Design review of a minibinder against a putative arsenate reductase

A phenylalanine near the C-terminus is the lone aromatic residue in an acid-rich site on the target, a putative arsenate reductase. The starting design, a 94-residue minibinder, meets this site with its first two helices. All structures here are computed models of the target and binder together, and every outcome is a prediction drawn from them, with nothing measured.

Target sequence: MSADSTTKFGFVCVQNAGRSQMSTAFAERERERRDLEDSVEILTGGTHPADHVHEEVVEVMGEEGFDLSERTPREVSTDELESCDIVATMGCSTLELDAETVDVRDWALDDPDGQEMEQVREIRDDIEQRVVDLFDEFNPDD

Starting design: SEEEERERRLREYRMKLPTEGMKVFREEFKPVMKKWKERYGLTSAEKASIWKAANKTFRQSLWRALKRAETPEEQYRVFEEHKRILERVMRALQ

The predicted pose of the binder on its target:
């Protein structure tokens, strides 16, 4: 039985400029809140990364105290994602990961790009709850 | 053709059933982990290790059995058996 104490999460969408960036930010906050910096690694990327985080996403995350304006979307490979314990995928239906190797979660979330701000906030809030639930699953702290 | 339809259903189930199985795992294991944390005073590292090992063990068992299945009916039977065993074991561990 592996004694590896590190748990690795991957958050991936198409552009790495909305959903997966919001997911990453909330996961980083949960990691800090729970004192898990030595126990949790976070990977993020996109299948077709944008140049910048979407302005709508920067704005709604700013409302929650995050500054995503300087984050840079990046491309992520299947090899990188399959090194994770859990990968949450968000609207990247062409991405195929080996389900034996990694626990793949399909977070069927609407793309915030081009949506009204209230809808972007609803997506943000849904993501926040999913991230909290994910951390409660492997490290419940009541 | 019937063969083409069977191959399509086999591919469909190979995509869907592992996901459904891991959903059942999450629902069944969550109360076990919570109870063990309270009962045994687990550290964060111990919780992560136990979760990771249990997740990997179930995931690999289910996926390997699904890959061996040669028909959609066999895939469903394997899935239901894994689900039933998991539910019984997790209840016993609480």
């Amino acid at each position: 039985m592996s004694a590896d104490s590190t748990t690795k999460f991957g958050f991936v969408c198409v552009q790495n400029a909305g959903r997966s960036q919001m997911s990453t930010a909330f996961a980083e906050r949960e990691r800090e809140r729970r004192d898990l910096e030595d126990s949790v690694e976070i990977l993020t990327g996109g299948t077709h990364p944008a140049d910048h985080v979407h302005e709508e996403v920067v704005e709604v995350m700013g409302e929650e105290g995050f500054d995503l304006s300087e984050r840079t979307p990046r491309e992520v490979s299947t090899d990188e994602l399959e090194s994770c314990d859990i990968v949450a995928t968000m609207g990247c239906s062409t991405l195929e990961l080996d389900a034996e190797t990694v626990d793949v979660r399909d977070w069927a979330l609407d793309d915030p790009d081009g949506q009204e701000m209230e809808q972007v906030r609803e997506i943000r809030d849904d993501i926040e709850q999913r991230v909290v639930d994910l951390f409660d699953e492997f490290n419940p702290d009541d | 053709s019937e063969e083409e339809e069977r191959e399509r259903r086999l591919r469909e189930y190979r995509m869907k059933l592992p996901t459904e199985g891991m959903k059942v795992f999450r629902e069944e294991f969550k109360p076990v982990m919570k109870k063990w944390k309270e009962r045994y005073g687990l550290t964060s590292a111990e919780k992560a290790s136990i979760w990771k090992a249990a997740n990997k063990t179930f995931r690999q068992s289910l996926w390997r059995a699904l890959k061996r299945a040669e028909t959609p009916e066999e895939q469903y039977r394997v899935f239901e058996e894994h689900k039933r065993i998991l539910e019984r074991v997790m209840r016993a561990l609480q």

Each variant is made from the working design, meaning the best so far, and is compared with it. Substitutions are always in the binder.

Variant 1. R26, on helix 1, rests against target R105 and E137, which puts like charges close together. When R26W is introduced, the predicted complex is weaker. The tryptophan touches the same residues, and contacts appear elsewhere with target F138, N139 and D141. The contacts do not explain the loss, though arginine may suit this acidic surface despite its positive neighbour. R26 stays.

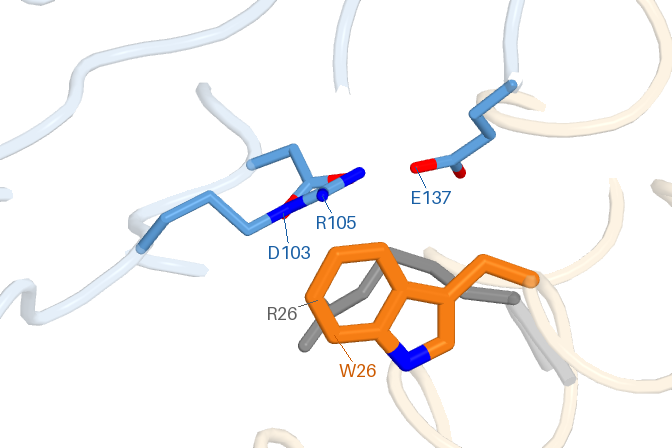
R26W beside target D103, R105 and E137, with the old side chain in gray, the new one in orange and the target's residues in blue. In every panel, a dashed line is a polar contact in that particular model; the discussion ignores those that don't recur across predictions.

Variant 2. Here A45L is examined, at a helix 2 alanine that only grazes target S5. Predicted binding is essentially unaffected. The leucine does settle against S5, but a small polar residue probably offers it little hydrophobic surface to bury. The substitution is not kept.

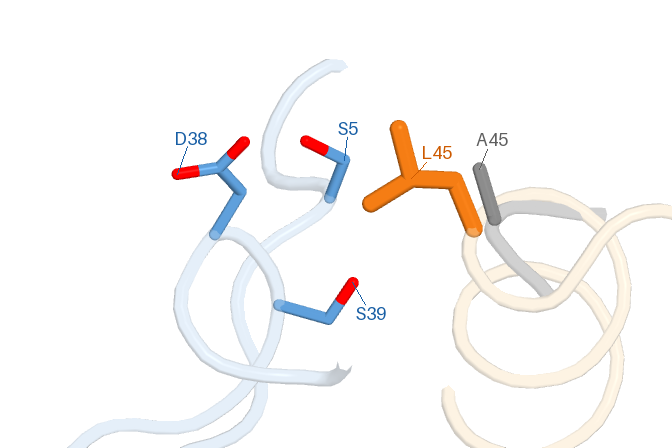
A45L with target S5, D38 and S39.

Variant 3. The change is A53V, at a helix 2 position with no lasting target contact, and the computed verdict is neutral for binding. Valine does not engage the target either. Binder S44 gains a backbone hydrogen bond to target N139 and binder A48 meets target F138, without evident benefit. The working design is unchanged.

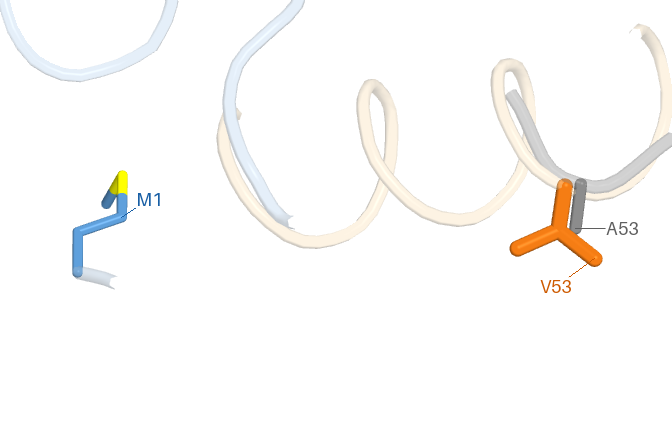
A53V with target M1.

Variant 4. T19Q replaces a helix 1 threonine that has no stable contact, and S49A a helix 2 serine that brushes target S5. If both are made, binding is expected to improve. Q19 lies against target V104, while A49 stays clear of the target. Binder P18 and M22 now meet target A99 and D103 respectively, the binder's S44 backbone bonds to target N139, and binder K67 loses its salt bridge to target E100. Glutamine's longer reach may help seat helix 1, but neither substitution is tested alone. Both enter the working design.

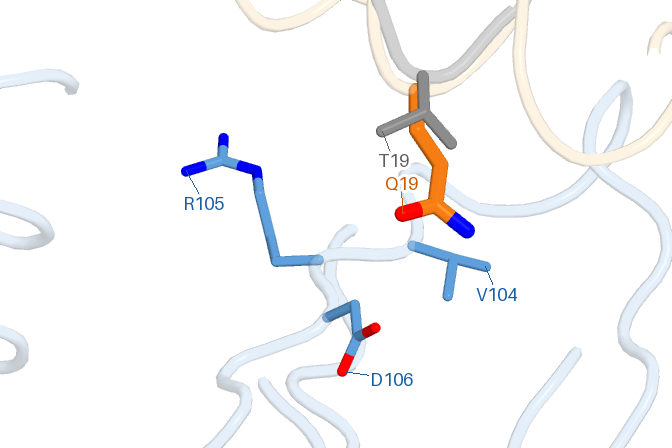
T19Q with target V104, R105 and D106.

Variant 5. W63, on helix 2, lies over A99 and E100 in a target loop. Modelled binding after W63Y is about the same. Tyrosine covers the same residues, which suggests that either aromatic side chain is adequate here. W63 is retained.

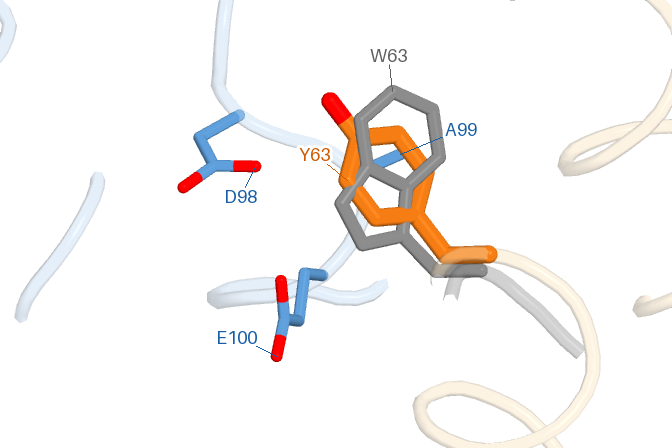
W63Y with target D98, A99 and E100.

Variant 6. W51, on helix 2, nestles against target I86, E137 and F138 and hydrogen-bonds to E137. When W51L is introduced, the predicted complex is far weaker. Leucine still touches E137 and F138 but loses I86 and the hydrogen bond. Binder K37, S44 and K47 give up contacts with target N139 and P140, while new hydrogen bonds form to the target backbone at A99 and D106. Leucine is probably too small to span this patch, and it lacks the indole's hydrogen-bond donor. W51 stays.

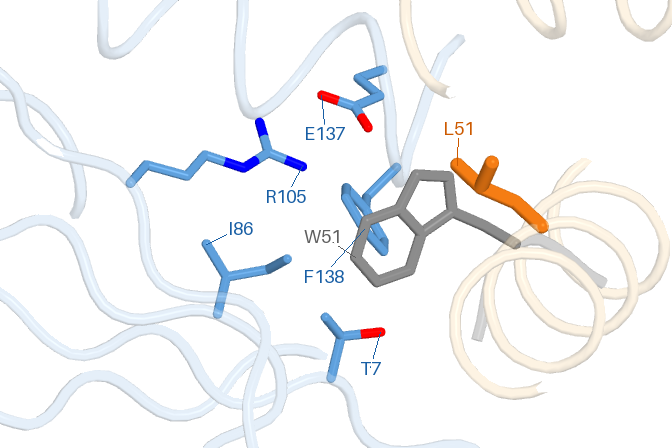
W51L with target T7, I86, R105, E137 and F138.

Variant 7. Here K34R and N55D are examined together. K34, on helix 1, has no persistent contact in the working design, while N55, on helix 2, hydrogen-bonds to target D103. Predicted binding is greatly diminished, and the binder can no longer be placed reliably on the target. N55D is the likelier cause, since it swaps a hydrogen-bond donor for a negative charge facing an aspartate, but its effect is not isolated. Neither is kept.

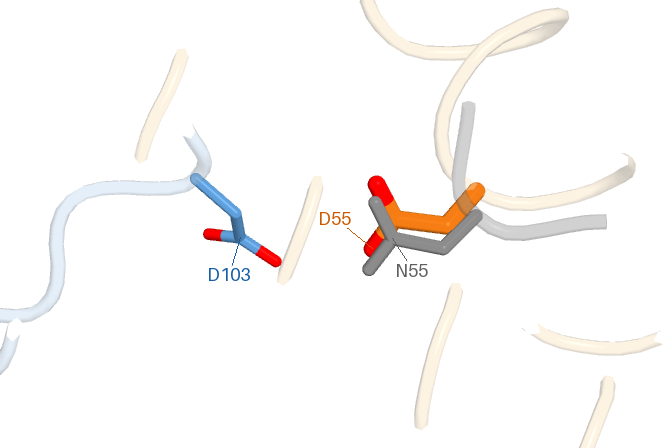
N55D with target D103.

Variant 8. The changes are M22K and R59I. M22, on helix 1, leans on target D103. R59, on helix 2, runs along target A99, V102 and D103 and hydrogen-bonds to the backbone of E100 and T101. The computed verdict is strongly destabilizing for binding, and no trustworthy arrangement of the complex emerges. Isoleucine cannot supply arginine's hydrogen bonds, which could account for the loss, although M22K may contribute. The pair is dropped.

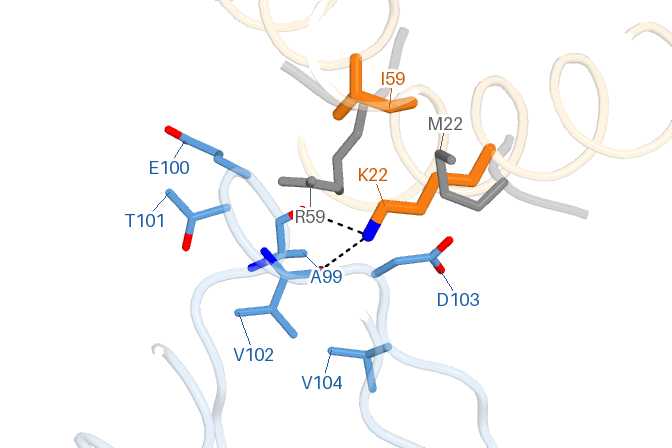
R59I and M22K with the target stretch from A99 to V104.

Variant 9. Q19W alters the helix 1 glutamine that touches target V104, and R59Q alters the helix 2 arginine that holds the target backbone at E100 and T101. If both are made, binding is expected to be severely compromised. The binder's placement is too uncertain to read new contacts. Glutamine may lack the reach and charge needed at position 59, as isoleucine may in variant 8, but the bulky tryptophan could also interfere. Neither is carried forward.

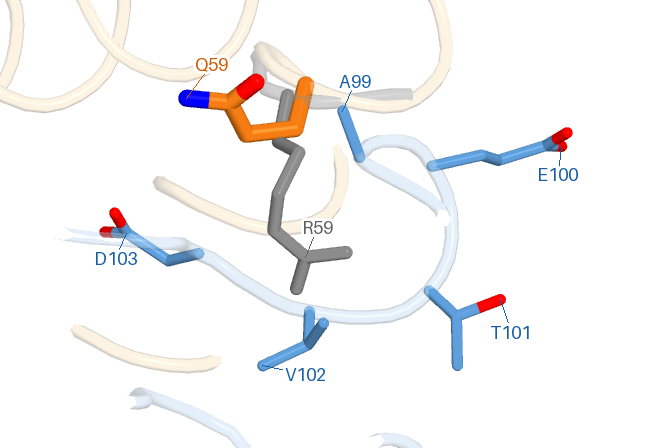
R59Q, with the variant laid onto the earlier design's pose, beside target A99 to D103.

Variant 10. A48, on helix 2, presses against target F138. Modelled binding after A48G is improved. Glycine only skims target T7, F138 and N139, so added contacts do not explain the gain. Glycine usually costs a helix some stability, but losing the methyl group may let this one sit more comfortably by the phenylalanine ring. A48G joins the working design.

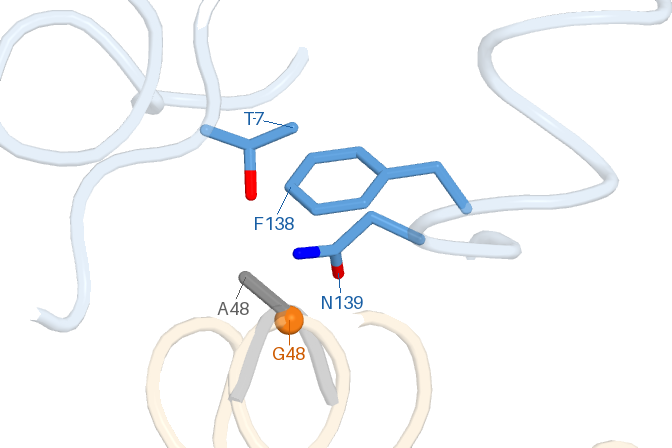
A48G with target T7, F138 and N139.

Variant 11. P18, within helix 1, touches target A99. When P18V is introduced, the predicted complex is tighter. Valine makes no lasting contact itself, and binder M15 takes over at A99. Binder R59 trades its hydrogen bond to the target backbone at T101 for one at A99, binder Q60 bonds to the backbone of target E100, and binder M22 eases away from target D103. Removing a proline may give a more regular helix that fits this loop better. P18V is carried forward.

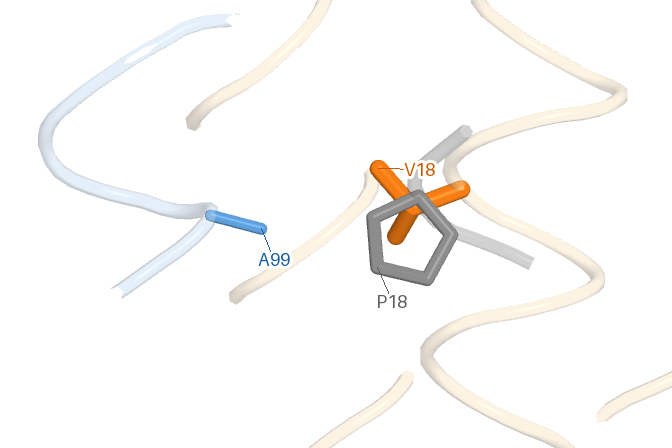
P18V with target A99.

Variant 12. Here K47R and K52E, both on helix 2, are examined. K47 touches target N139, bonds to the backbone of P140 and forms a salt bridge with D142. K52 bonds to the backbone of target T6 and lies against D85 in a salt bridge. Predicted binding is sharply diminished, and the model yields no dependable complex. Reversing the charge beside D85 is the more plausible cause, as K47R stays positive, though the two cannot be separated. Both lysines remain.

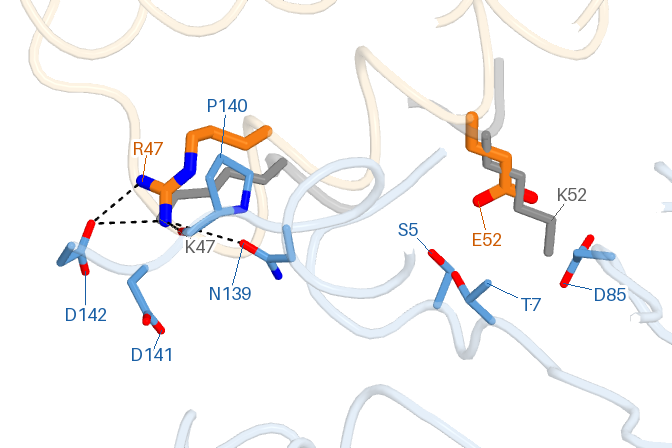
K47R and K52E with target S5, T7, D85 and N139 to D142.

Variant 13. The changes are R26Y, at the helix 1 arginine beside target R105 and E137, and L42H, at a loop leucine that scarcely reaches target D142. The computed verdict is heavily destabilizing for binding, and the binder's position is unresolved. Together with variant 1, this suggests that aromatic rings suit position 26 poorly, but the histidine could also disturb the binder's loop. Neither is adopted.

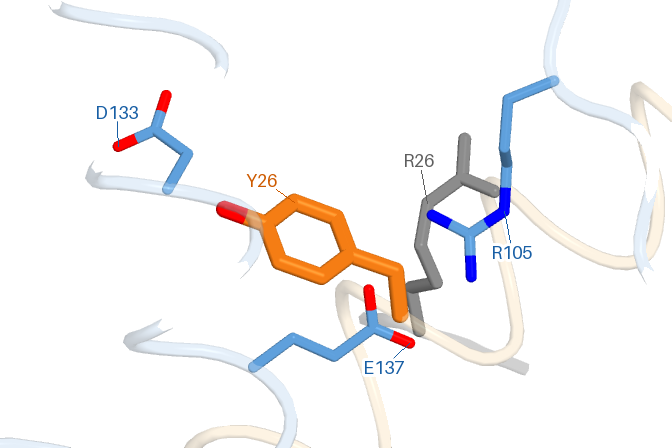
R26Y with target R105, D133 and E137.

Variant 14. W51D changes the helix 2 tryptophan that sits on target I86, E137 and F138. If it is made, binding is expected to suffer greatly. Aspartate holds no stable contact, and binder M15, M33 and K37 lose packing against target A99 or P140. New contacts, including a salt bridge from binder R11 to target E96, do not compensate. As with leucine, losing the large ring probably matters, and here repulsion from E137 may add to the cost. W51 is retained.

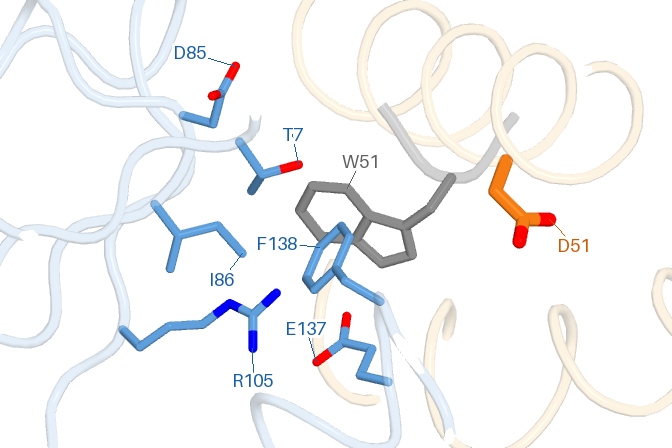
W51D with target T7, D85, I86, R105, E137 and F138.

Variant 15. M22, on helix 1, now only grazes target D103, while W63, on helix 2, covers target A99 and E100. Modelled binding after M22R and W63A is much reduced. R22 reaches D103 but also brings its charge against target R105, which binder R26 no longer rests on. A63 keeps only E100, and binder K67 regains its salt bridge there. Charge repulsion, lost aromatic cover or both may be responsible. The pair is set aside.

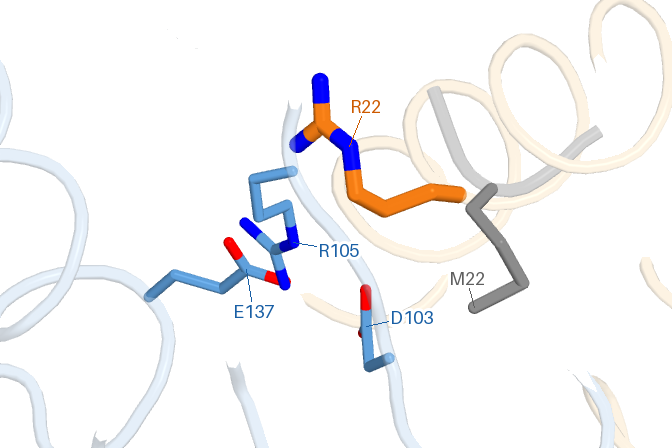
M22R with target D103, R105 and E137.

Variant 16. K37, on helix 1, lies against target P140 and bonds to the backbone of D141. Q60, on helix 2, touches target E100 and bonds to its backbone. When K37F and Q60S are introduced, the predicted complex is weaker. F37 finds no steady partner, and S60 touches E100 without the hydrogen bond. Binder M33 and K47 lose packing on the target's tail, and binder S44 shifts its bond from target N139 to P140. Each substitution removes a bond to the target backbone, so either may contribute. Neither is kept.

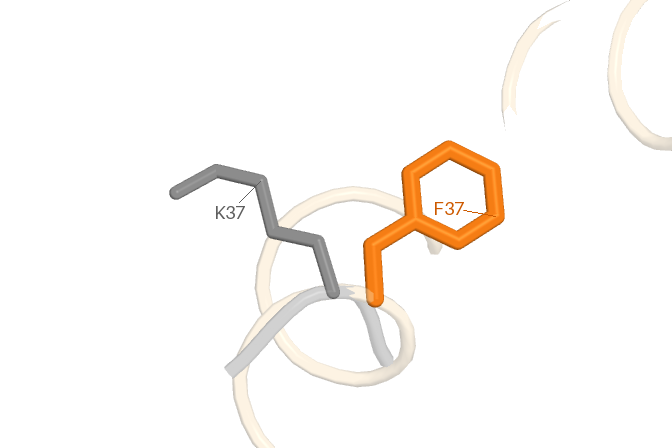
K37F, with the old binder laid onto the new pose and no target residue near enough to draw.

The best design overall is variant 11, which carries P18V, T19Q, A48G and S49A. Its predicted binding is far better than that of the starting design, and its interface is modelled with confidence.

Final design: SEEEERERRLREYRMKLVQEGMKVFREEFKPVMKKWKERYGLTSAEKGAIWKAANKTFRQSLWRALKRAETPEEQYRVFEEHKRILERVMRALQ

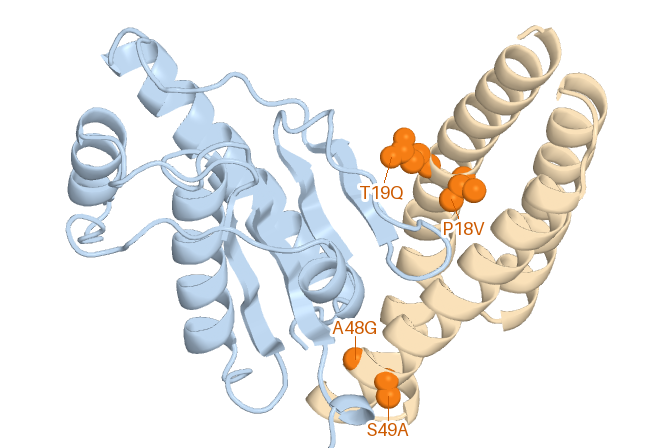
The whole final complex, with the target in pale blue, the binder in pale orange and the side chains that differ from the start as orange spheres.

The predictions favor a binder built around tryptophan at position 51, spanning target I86, E137 and F138, with glycine nearby at 48. Around it they favor positive charges and hydrogen-bond donors: binder K37 and K47 at the target's acidic tail, K52 at target D85, N55 at target D103, and R59 and Q60 along the target loop at A99 and E100. Support for these polar positions comes from contacts and paired substitutions, so their individual weights are uncertain. Binder position 63 accepts tryptophan or tyrosine, and position 18 does better with valine than proline. Q19 and A49 are favored as a pair, although neither is a steady contact in the final model.

The predictions disfavor leucine or aspartate at binder position 51 and an aromatic replacement for R26. Less directly, they argue against acidic residues facing target D85 or D103, a shorter, uncharged side chain at binder position 59, and a positive charge at 22. Larger hydrophobic side chains at 45 and 53 bring no predicted gain.